The target was the toxin CcdB from Xanthomonadales, possibly a single domain of it: MVIRRFDVFRNESSHTARRFPFFLVVQSDLLSGLHTCVVVPLGKPSVVKNKLAQTLIPVLEVGAESYVMYTPELGAVPAAVLRKRETNIEAQRNTIVRAMDFLFEGI

The starting design was a 91-residue minibinder: GKEEVAKAVKESLKIFKSVASSDKIKERIKKFEDAYEKNKDTDLDNIAVNLARLYHFVKIDLQLSGDDKKLTEEQRDKLIELRDELFFEDN

Structure prediction before any mutation:
């Protein structure tokens, strides 16, 4: 298997890479091999104003740099576009899972 | 502040209503509006988070409903900008 949960891939789309330089894989490894992959974009670091926002859109460490997990942008991409793996951030899984749970609690 | 949240809510809802093609989207908007009116003086951070949740679900519902009603790139950028103003410090 080439793609694993919590892998961080470089966004190679020139159109969107400025805002979202990376994609974070959030789907289970059991779903490996599908044509699509569920990801959350990571964006430029910024200071998050409040604790509820810090839960929903947490700051994650990617190598030596910090990026914001844009949880409301969660979506599926073709697996074929995930080619340049930067790292895997499984060590931060609790923060990532909490953000996704917080998104899905609803209105 | 309160004025910033009110602006983001007003402008975001205008966009959401302009693309609300299904009863499901309309119901989500109504639930948000009811909660906003109840909480706008007491829980601005929760309103901002719920606006972000509404954005996500409207986006997904439109993707599932097909191509007849979509957020344009301009509308999506505006919604992201309004949301970011509520969540991030100025830089």
């Amino acid at each position: 298997m080439v793609i694993r949960r919590f892998d961080v891939f470089r966004n190679e789309s020139s159109h969107t890479a400025r805002r979202f330089p990376f994609f974070l894989v959030v789907q289970s490894d059991l779903l490996s091999g599908l044509h699509t992959c569920v990801v959350v974009p990571l964006g430029k670091p910024s200071v998050v104003k409040n604790k509820l926002a810090q839960t929903l859109i947490p700051v994650l460490e990617v190598g030596a740099e910090s990026y914001v997990m844009y949880t409301p942008e969660l979506g599926a991409v073709p697996a074929a576009v995930l080619r340049k793996r930067e790292t895997n951030i499984e060590a931060q899984r609790n923060t990532i899972v909490r953000a996704m749970d917080f998104l899905f609690e609803g209105i | 502040g309160k004025e910033e949240v009110a602006k983001a809510v007003k402008e975001s809802l205008k966009i959401f209503k302009s693309v609300a093609s299904s009863d499901k989207i309309k119901e989500r908007i109504k639930k948000f509006e009811d909660a906003y009116e109840k909480n706008k003086d007491t829980d601005l951070d929760n309103i901002a988070v719920n606006l972000a949740r509404l954005y996500h679900f409207v986006k997904i519902d439109l993707q599932l409903s097909g191509d007849d009603k979509k957020l344009t790139e301009e509308q999506r950028d505006k919604l992201i900008e309004l949301r970011d103003e509520l969540f991030f410090e100025d830089n």

The site on CcdB combined a nonpolar patch around Ala53, Ile57 and Tyr70, a loop bearing Pro72, Glu73 and Leu74, and the largely hydrophobic tail from Phe102 to Ile107. The binder met it mainly with its third and fourth helices. All structures and effects on binding described here were computed, and none was measured.

## Phe87Trp

Binder Phe87, in helix 4, rested against target Ala53 and Ile57 and shared a backbone hydrogen bond with Lys49. Phe87Trp was a predicted loss against the starting design, the current lead at the outset. No reliable binding mode emerged, perhaps because indole was too large for the patch.

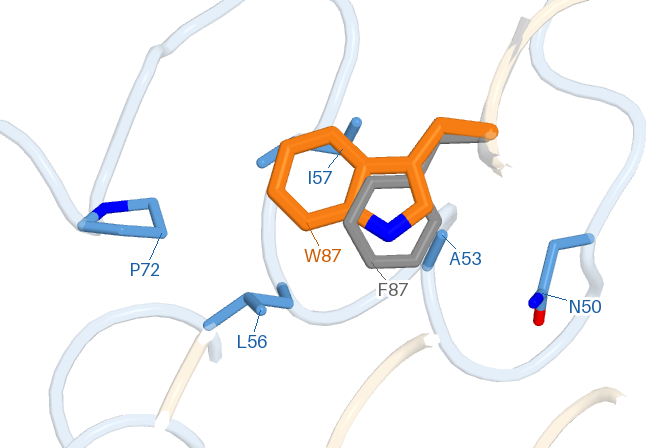
Phe87Trp near target Ala53 and Ile57, with the old side chain gray, the new one orange and target residues blue. Only one of the repeated predictions is pictured each time, with dashes for its possible hydrogen bonds; the discussion ignores those that don't recur across predictions.

## Arg53Trp, Asp84His and Phe87Tyr

This mutant changed binder Arg53 and Asp84 along with Phe87. Arg53, in helix 3, hydrogen-bonded to the backbone of target Phe102 and Gly106 and paired with Glu105, while Asp84 grazed target Tyr70. Predicted affinity turned out far lower, and the complex was poorly defined. Losing arginine's polar contacts was a plausible cause, though the mutations could not be separated.

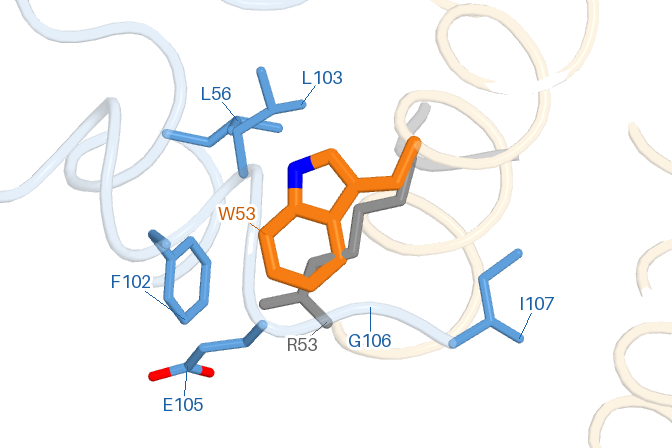
Arg53Trp overlaid on the earlier pose, near target Phe102, Glu105 and Gly106.

## Lys59His

Binder Lys59, in helix 3, formed a salt bridge with target Glu73 and a hydrogen bond to the Pro72 backbone. With Lys59His, the binder was expected to bind far less avidly. Its placement was uncertain, but a shorter, mostly neutral histidine probably served the acidic loop poorly.

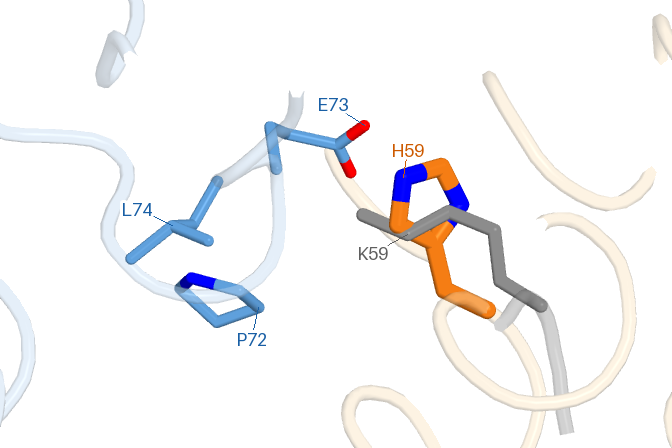
Lys59His overlaid on the earlier pose, beside target Pro72, Glu73 and Leu74.

## Arg83Val

Binder Arg83, in helix 4, lay against target Pro72 and formed a salt bridge with Glu73. Arg83Val counted as a loss for predicted binding. The mutant had no dependable pose, and valine presumably lacked both the reach and the charge to engage the loop.

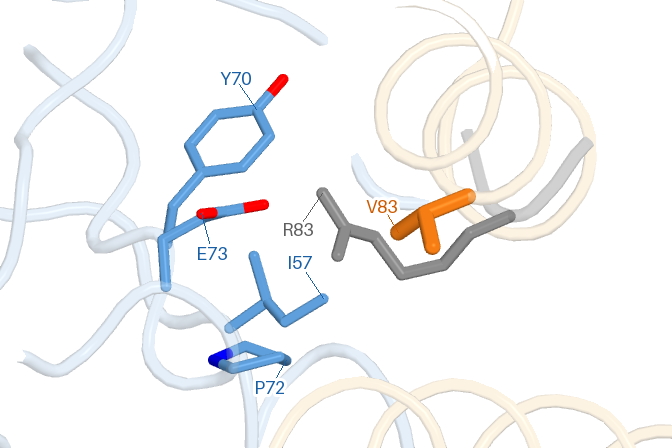
Arg83Val near target Tyr70, Pro72 and Glu73.

## Arg83Ile

The same binder arginine, partner to target Pro72 and Glu73, was next replaced by isoleucine. Computed affinity came out lower, again without a settled pose. That neither aliphatic residue sufficed suggested that nonpolar contact could not replace the ion pair.

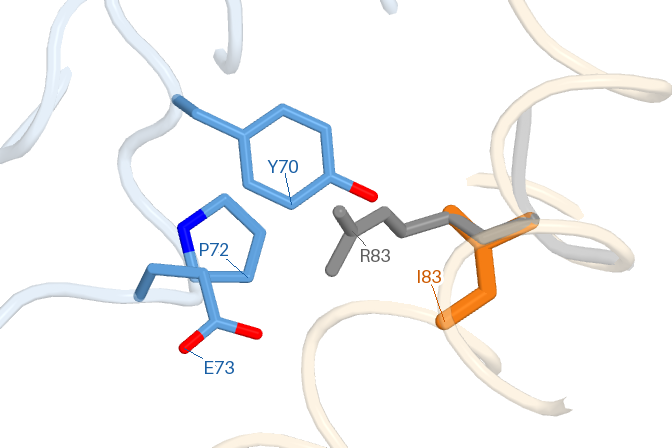
Arg83Ile beside target Tyr70, Pro72 and Glu73.

## Arg53Gln, His56Glu and Asp84Trp

Binder His56, in helix 3, hydrogen-bonded to the backbone of target Pro72 and touched Leu74 and Leu103. It was mutated together with the binder's tail-gripping Arg53 and peripheral Asp84. This mutant was predicted to bind far more weakly and could not be placed reliably. Removing a cation and adding an anion near target Glu73 and Glu105 may have contributed, but no single mutation could be blamed.

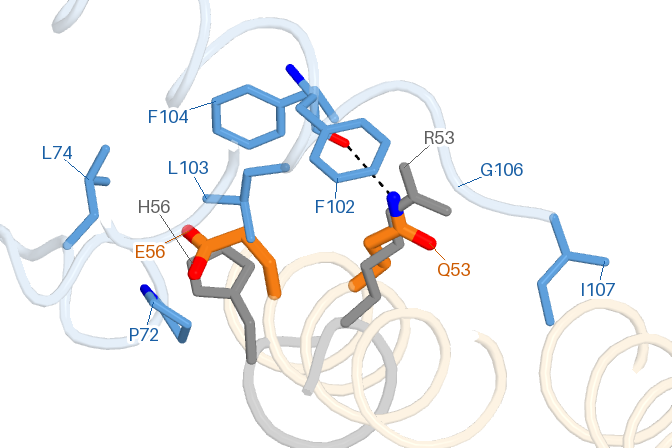
Arg53Gln and His56Glu near target Pro72, Leu74, Phe102 and Leu103.

## Phe87Lys

Phe87Lys exchanged the binder ring covering target Ala53 and Ile57 for a flexible cation. It was a heavy loss for modelled binding. No clear geometry emerged, but a charged group probably suited this nonpolar patch badly.

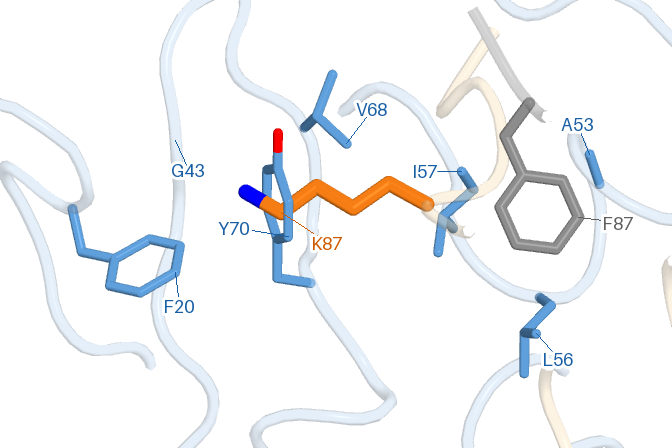
Phe87Lys overlaid on the earlier pose, near target Ala53, Leu56 and Ile57.

## Tyr55Pro

Binder Tyr55, in helix 3, lay over target Pro72 and Glu73 and hydrogen-bonded to the latter. Predicted affinity following Tyr55Pro proved lower, and the pose was uncertain. Proline lacks an amide hydrogen, so distortion of the helix may have mattered more than removal of the ring.

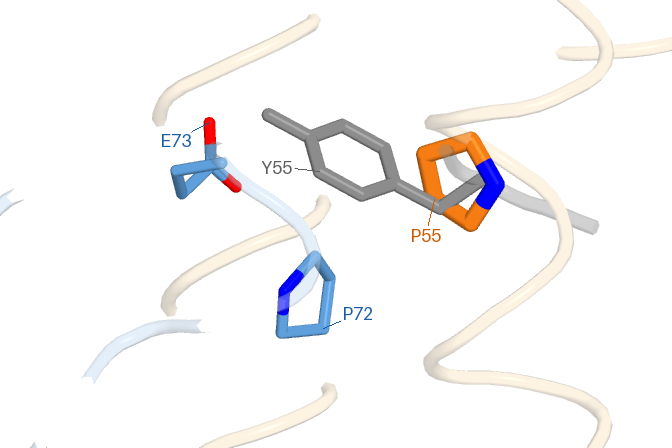
Tyr55Pro beside target Pro72 and Glu73.

## Glu4His

Binder Glu4 reached from helix 1 to form a salt bridge with target Lys49. With Glu4His, binding was expected to be far weaker. The complex was ill defined, although histidine's inability to supply a negative charge offered a likely reason.

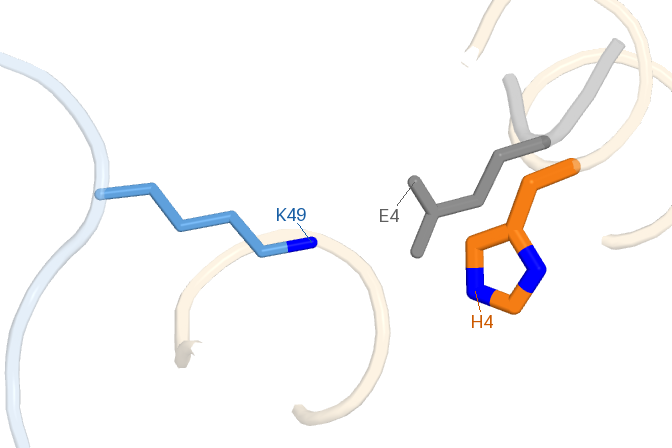
Glu4His near target Lys49.

## Ile60Leu

Binder Ile60, in helix 3, only brushed target Leu74. Ile60Leu was a predicted gain, and the mutant became the current lead. Leu60 made no persistent target contact, while binder Ile80 newly met target Phe20. These contacts did not clearly explain the gain, though leucine's greater helix propensity may have helped.

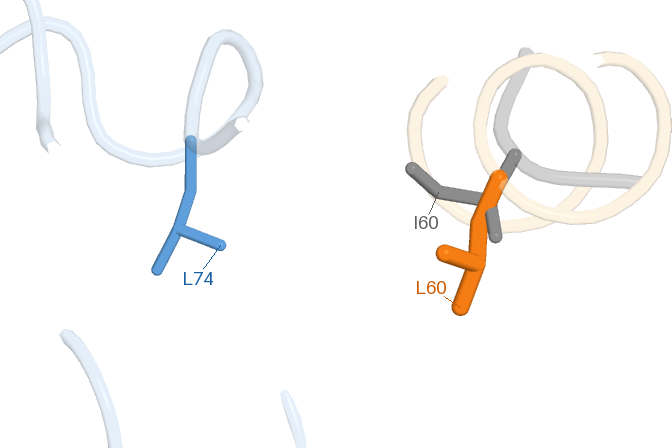
Ile60Leu near target Leu74.

## His56Asn

In the current lead, binder His56 touched target Pro72, Leu74 and Leu103 and hydrogen-bonded to the Pro72 backbone. Computed affinity following His56Asn turned out far higher, and the mutation was carried forward with Ile60Leu.

Asn56 bonded to the backbone of target Leu74 as well as Pro72. Elsewhere, binder Ala52 met target Pro72, binder Arg28 met Ile107, and binder Arg53 bonded to the Leu103 backbone. A compact amide, able to donate and accept hydrogen bonds, probably matched the loop's exposed backbone and let the helix settle closer.

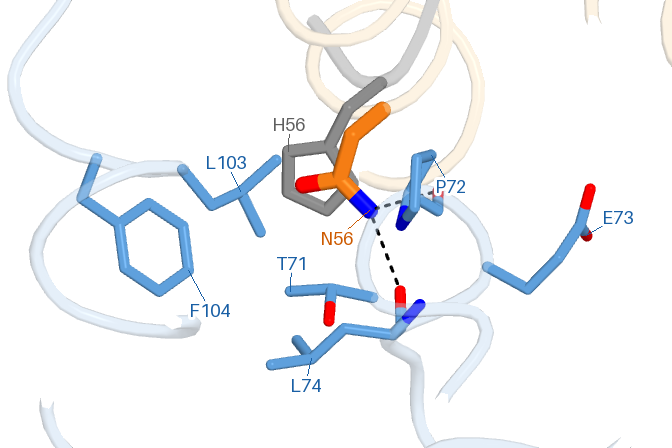
His56Asn among target Pro72, Leu74 and Leu103.

## Ala52Arg

Binder Ala52, in helix 3, now sat against target Pro72. With Ala52Arg, the binder was predicted to bind far less avidly than the current lead. No trustworthy pose resulted, and a space that suited a methyl group probably could not hold arginine.

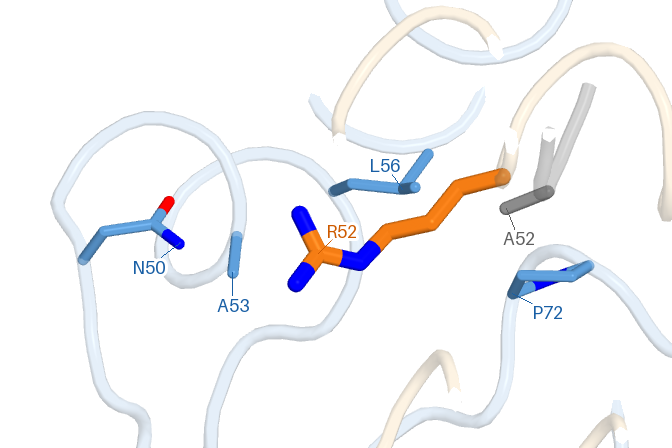
Ala52Arg overlaid on the earlier pose, near target Leu56 and Pro72.

## Asn50Asp

The binder's Asn50, in helix 3, touched target Ile107. Asn50Asp was about neutral for predicted binding and was not retained. Asp50 had no lasting target contact and binder Arg28 also left Ile107, suggesting that these contacts contributed little.

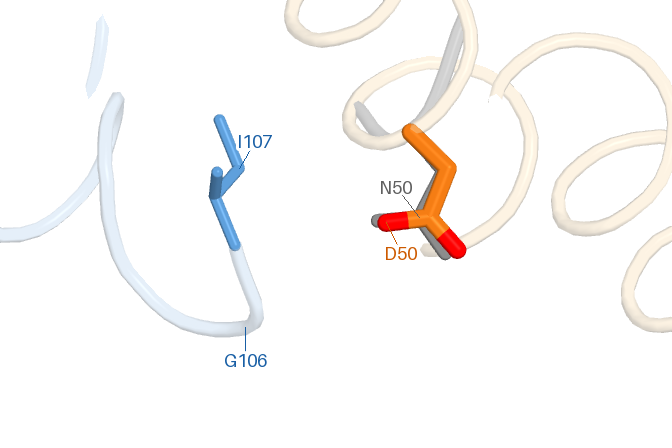
Asn50Asp near target Gly106 and Ile107.

## Asn56Asp

Binder Asn56 bridged the backbone of target Pro72 and Leu74. Modelled affinity following Asn56Asp proved far lower. Asp56 still touched target Pro72 and Leu103 but lost the hydrogen bonds, and new bonds from binder Lys59 to the loop did not compensate. Aspartate has nearly asparagine's shape, so the likely faults were a missing donor and a partly buried charge.

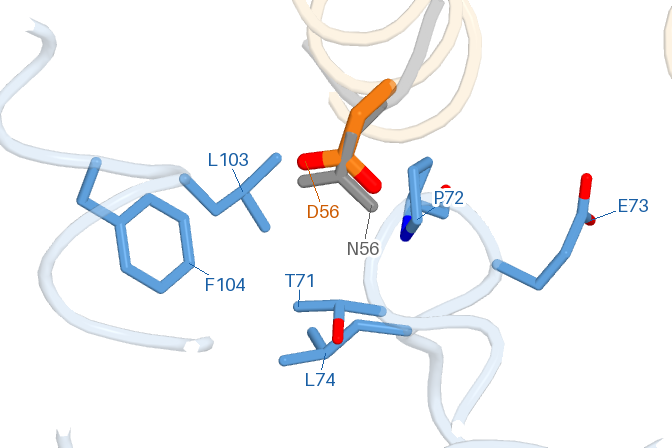
Asn56Asp among target Pro72, Leu74 and Leu103.

## Asp77Pro

Binder Asp77, in helix 4, formed a salt bridge with target Arg19. With Asp77Pro, much weaker binding was expected. Proline made no stable target contact, binder Ile80 left target Phe20, and hydrogen bonds from binder Asp84 to Tyr70 and binder Arg53 to Leu103 disappeared. Such scattered losses suggested a disturbed helix.

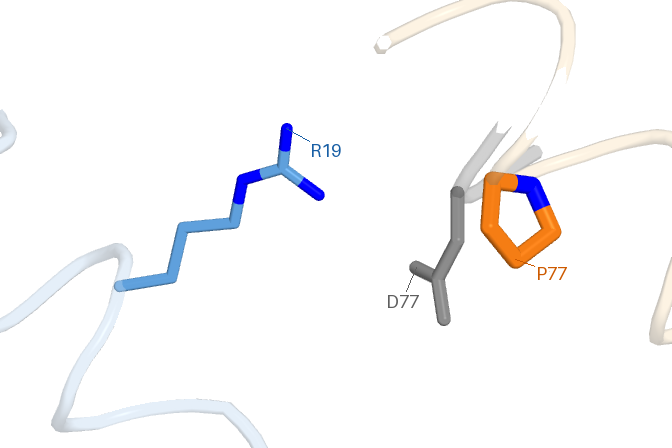
Asp77Pro near target Arg19.

## Arg53Glu, Glu73Leu and Asp77Gly

Binder Arg53 held the target's tail and binder Asp77 paired with target Arg19, whereas the binder's own Glu73, in helix 4, had no regular target partner. The combination was a large predicted loss and gave no credible pose. Charge reversal near target Glu105 and a helix loosened by glycine were both possible causes.

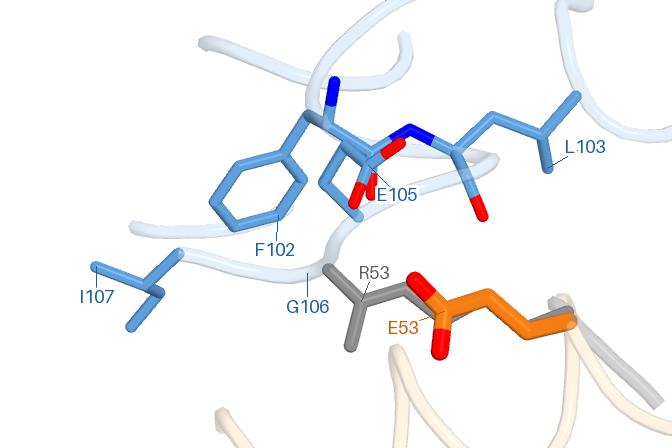
Arg53Glu near target Phe102, Glu105 and Gly106.

## Phe87Tyr

Phe87Tyr, now made alone, added a hydroxyl to the binder ring on target Ala53 and Ile57. Predicted affinity came out lower. Tyr87 kept the local contacts, but among other shifts binder Asn56 lost its bond to target Pro72 and binder Arg53 its bond to Leu103. As with tryptophan and lysine, extra bulk or polarity seemed unwelcome here.

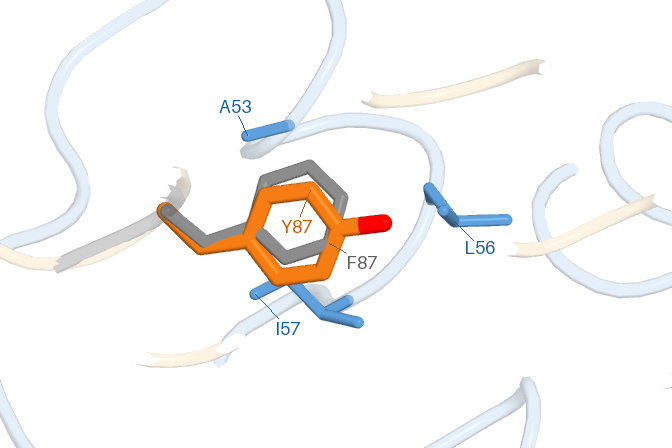
Phe87Tyr beside target Ala53, Leu56 and Ile57.

## Arg28Val, Asn46Lys and Tyr55Asp

Binder Arg28, in helix 2, touched target Ile107. In helix 3, binder Asn46 grazed target Leu52, and binder Tyr55 covered Pro72 and Glu73. With these mutations, the binder was predicted to bind more avidly and became the current lead.

Val28 and Lys46 made only glancing contact, and Asp55 sat near the like charge of target Glu73. However, binder Lys59 gained a salt bridge to that glutamate, binder Lys31 bonded to the target's Ile107 backbone, and binder Phe57 met Gly106. The benefit may have been indirect, and no one mutation could be credited.

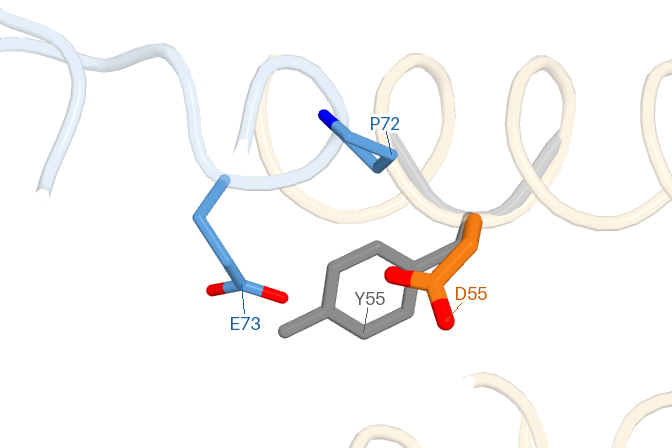
Tyr55Asp beside target Pro72 and Glu73.

## The resulting design

The best design carried Arg28Val, Asn46Lys, Tyr55Asp, His56Asn and Ile60Leu: GKEEVAKAVKESLKIFKSVASSDKIKEVIKKFEDAYEKNKDTDLDKIAVNLARLDNFVKLDLQLSGDDKKLTEEQRDKLIELRDELFFEDN

Its interface was modelled with confidence, and its predicted binding was far better than that of the starting design.

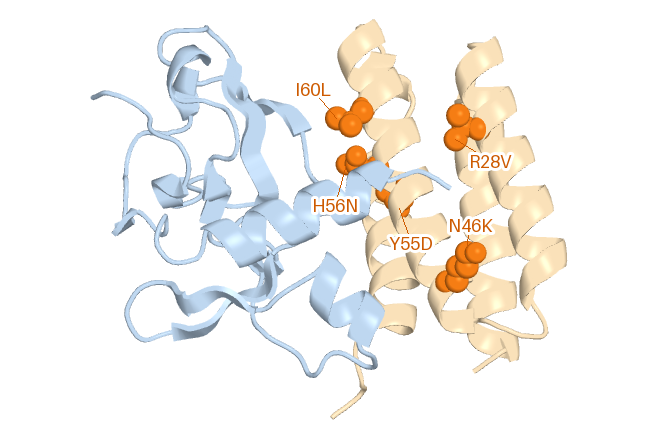
The final complex, with the target pale blue, the binder pale orange and the mutated side chains as orange spheres.

## What CcdB asked of a binder

The predictions favored a small, neutral amide at binder position 56 to pair with the backbone of target Pro72 and Leu74, with alanine at 52 and leucine at 60. They also favored complementary charges: binder Lys59 and Arg83 for target Glu73, binder Glu4 for target Lys49, and probably binder Arg53 for the tail, although it was never mutated alone. Phenylalanine was the best residue tried at binder position 87, and the neighboring Phe88 packed extensively but went untested.

The predictions disfavored proline in the interface helices, a bulky residue at binder position 52, a carboxylate at 56, aliphatic residues at 83, and added size or polarity at 87. Binder position 50 tolerated aspartate, and positions 28, 46 and 55 accepted change at least in combination.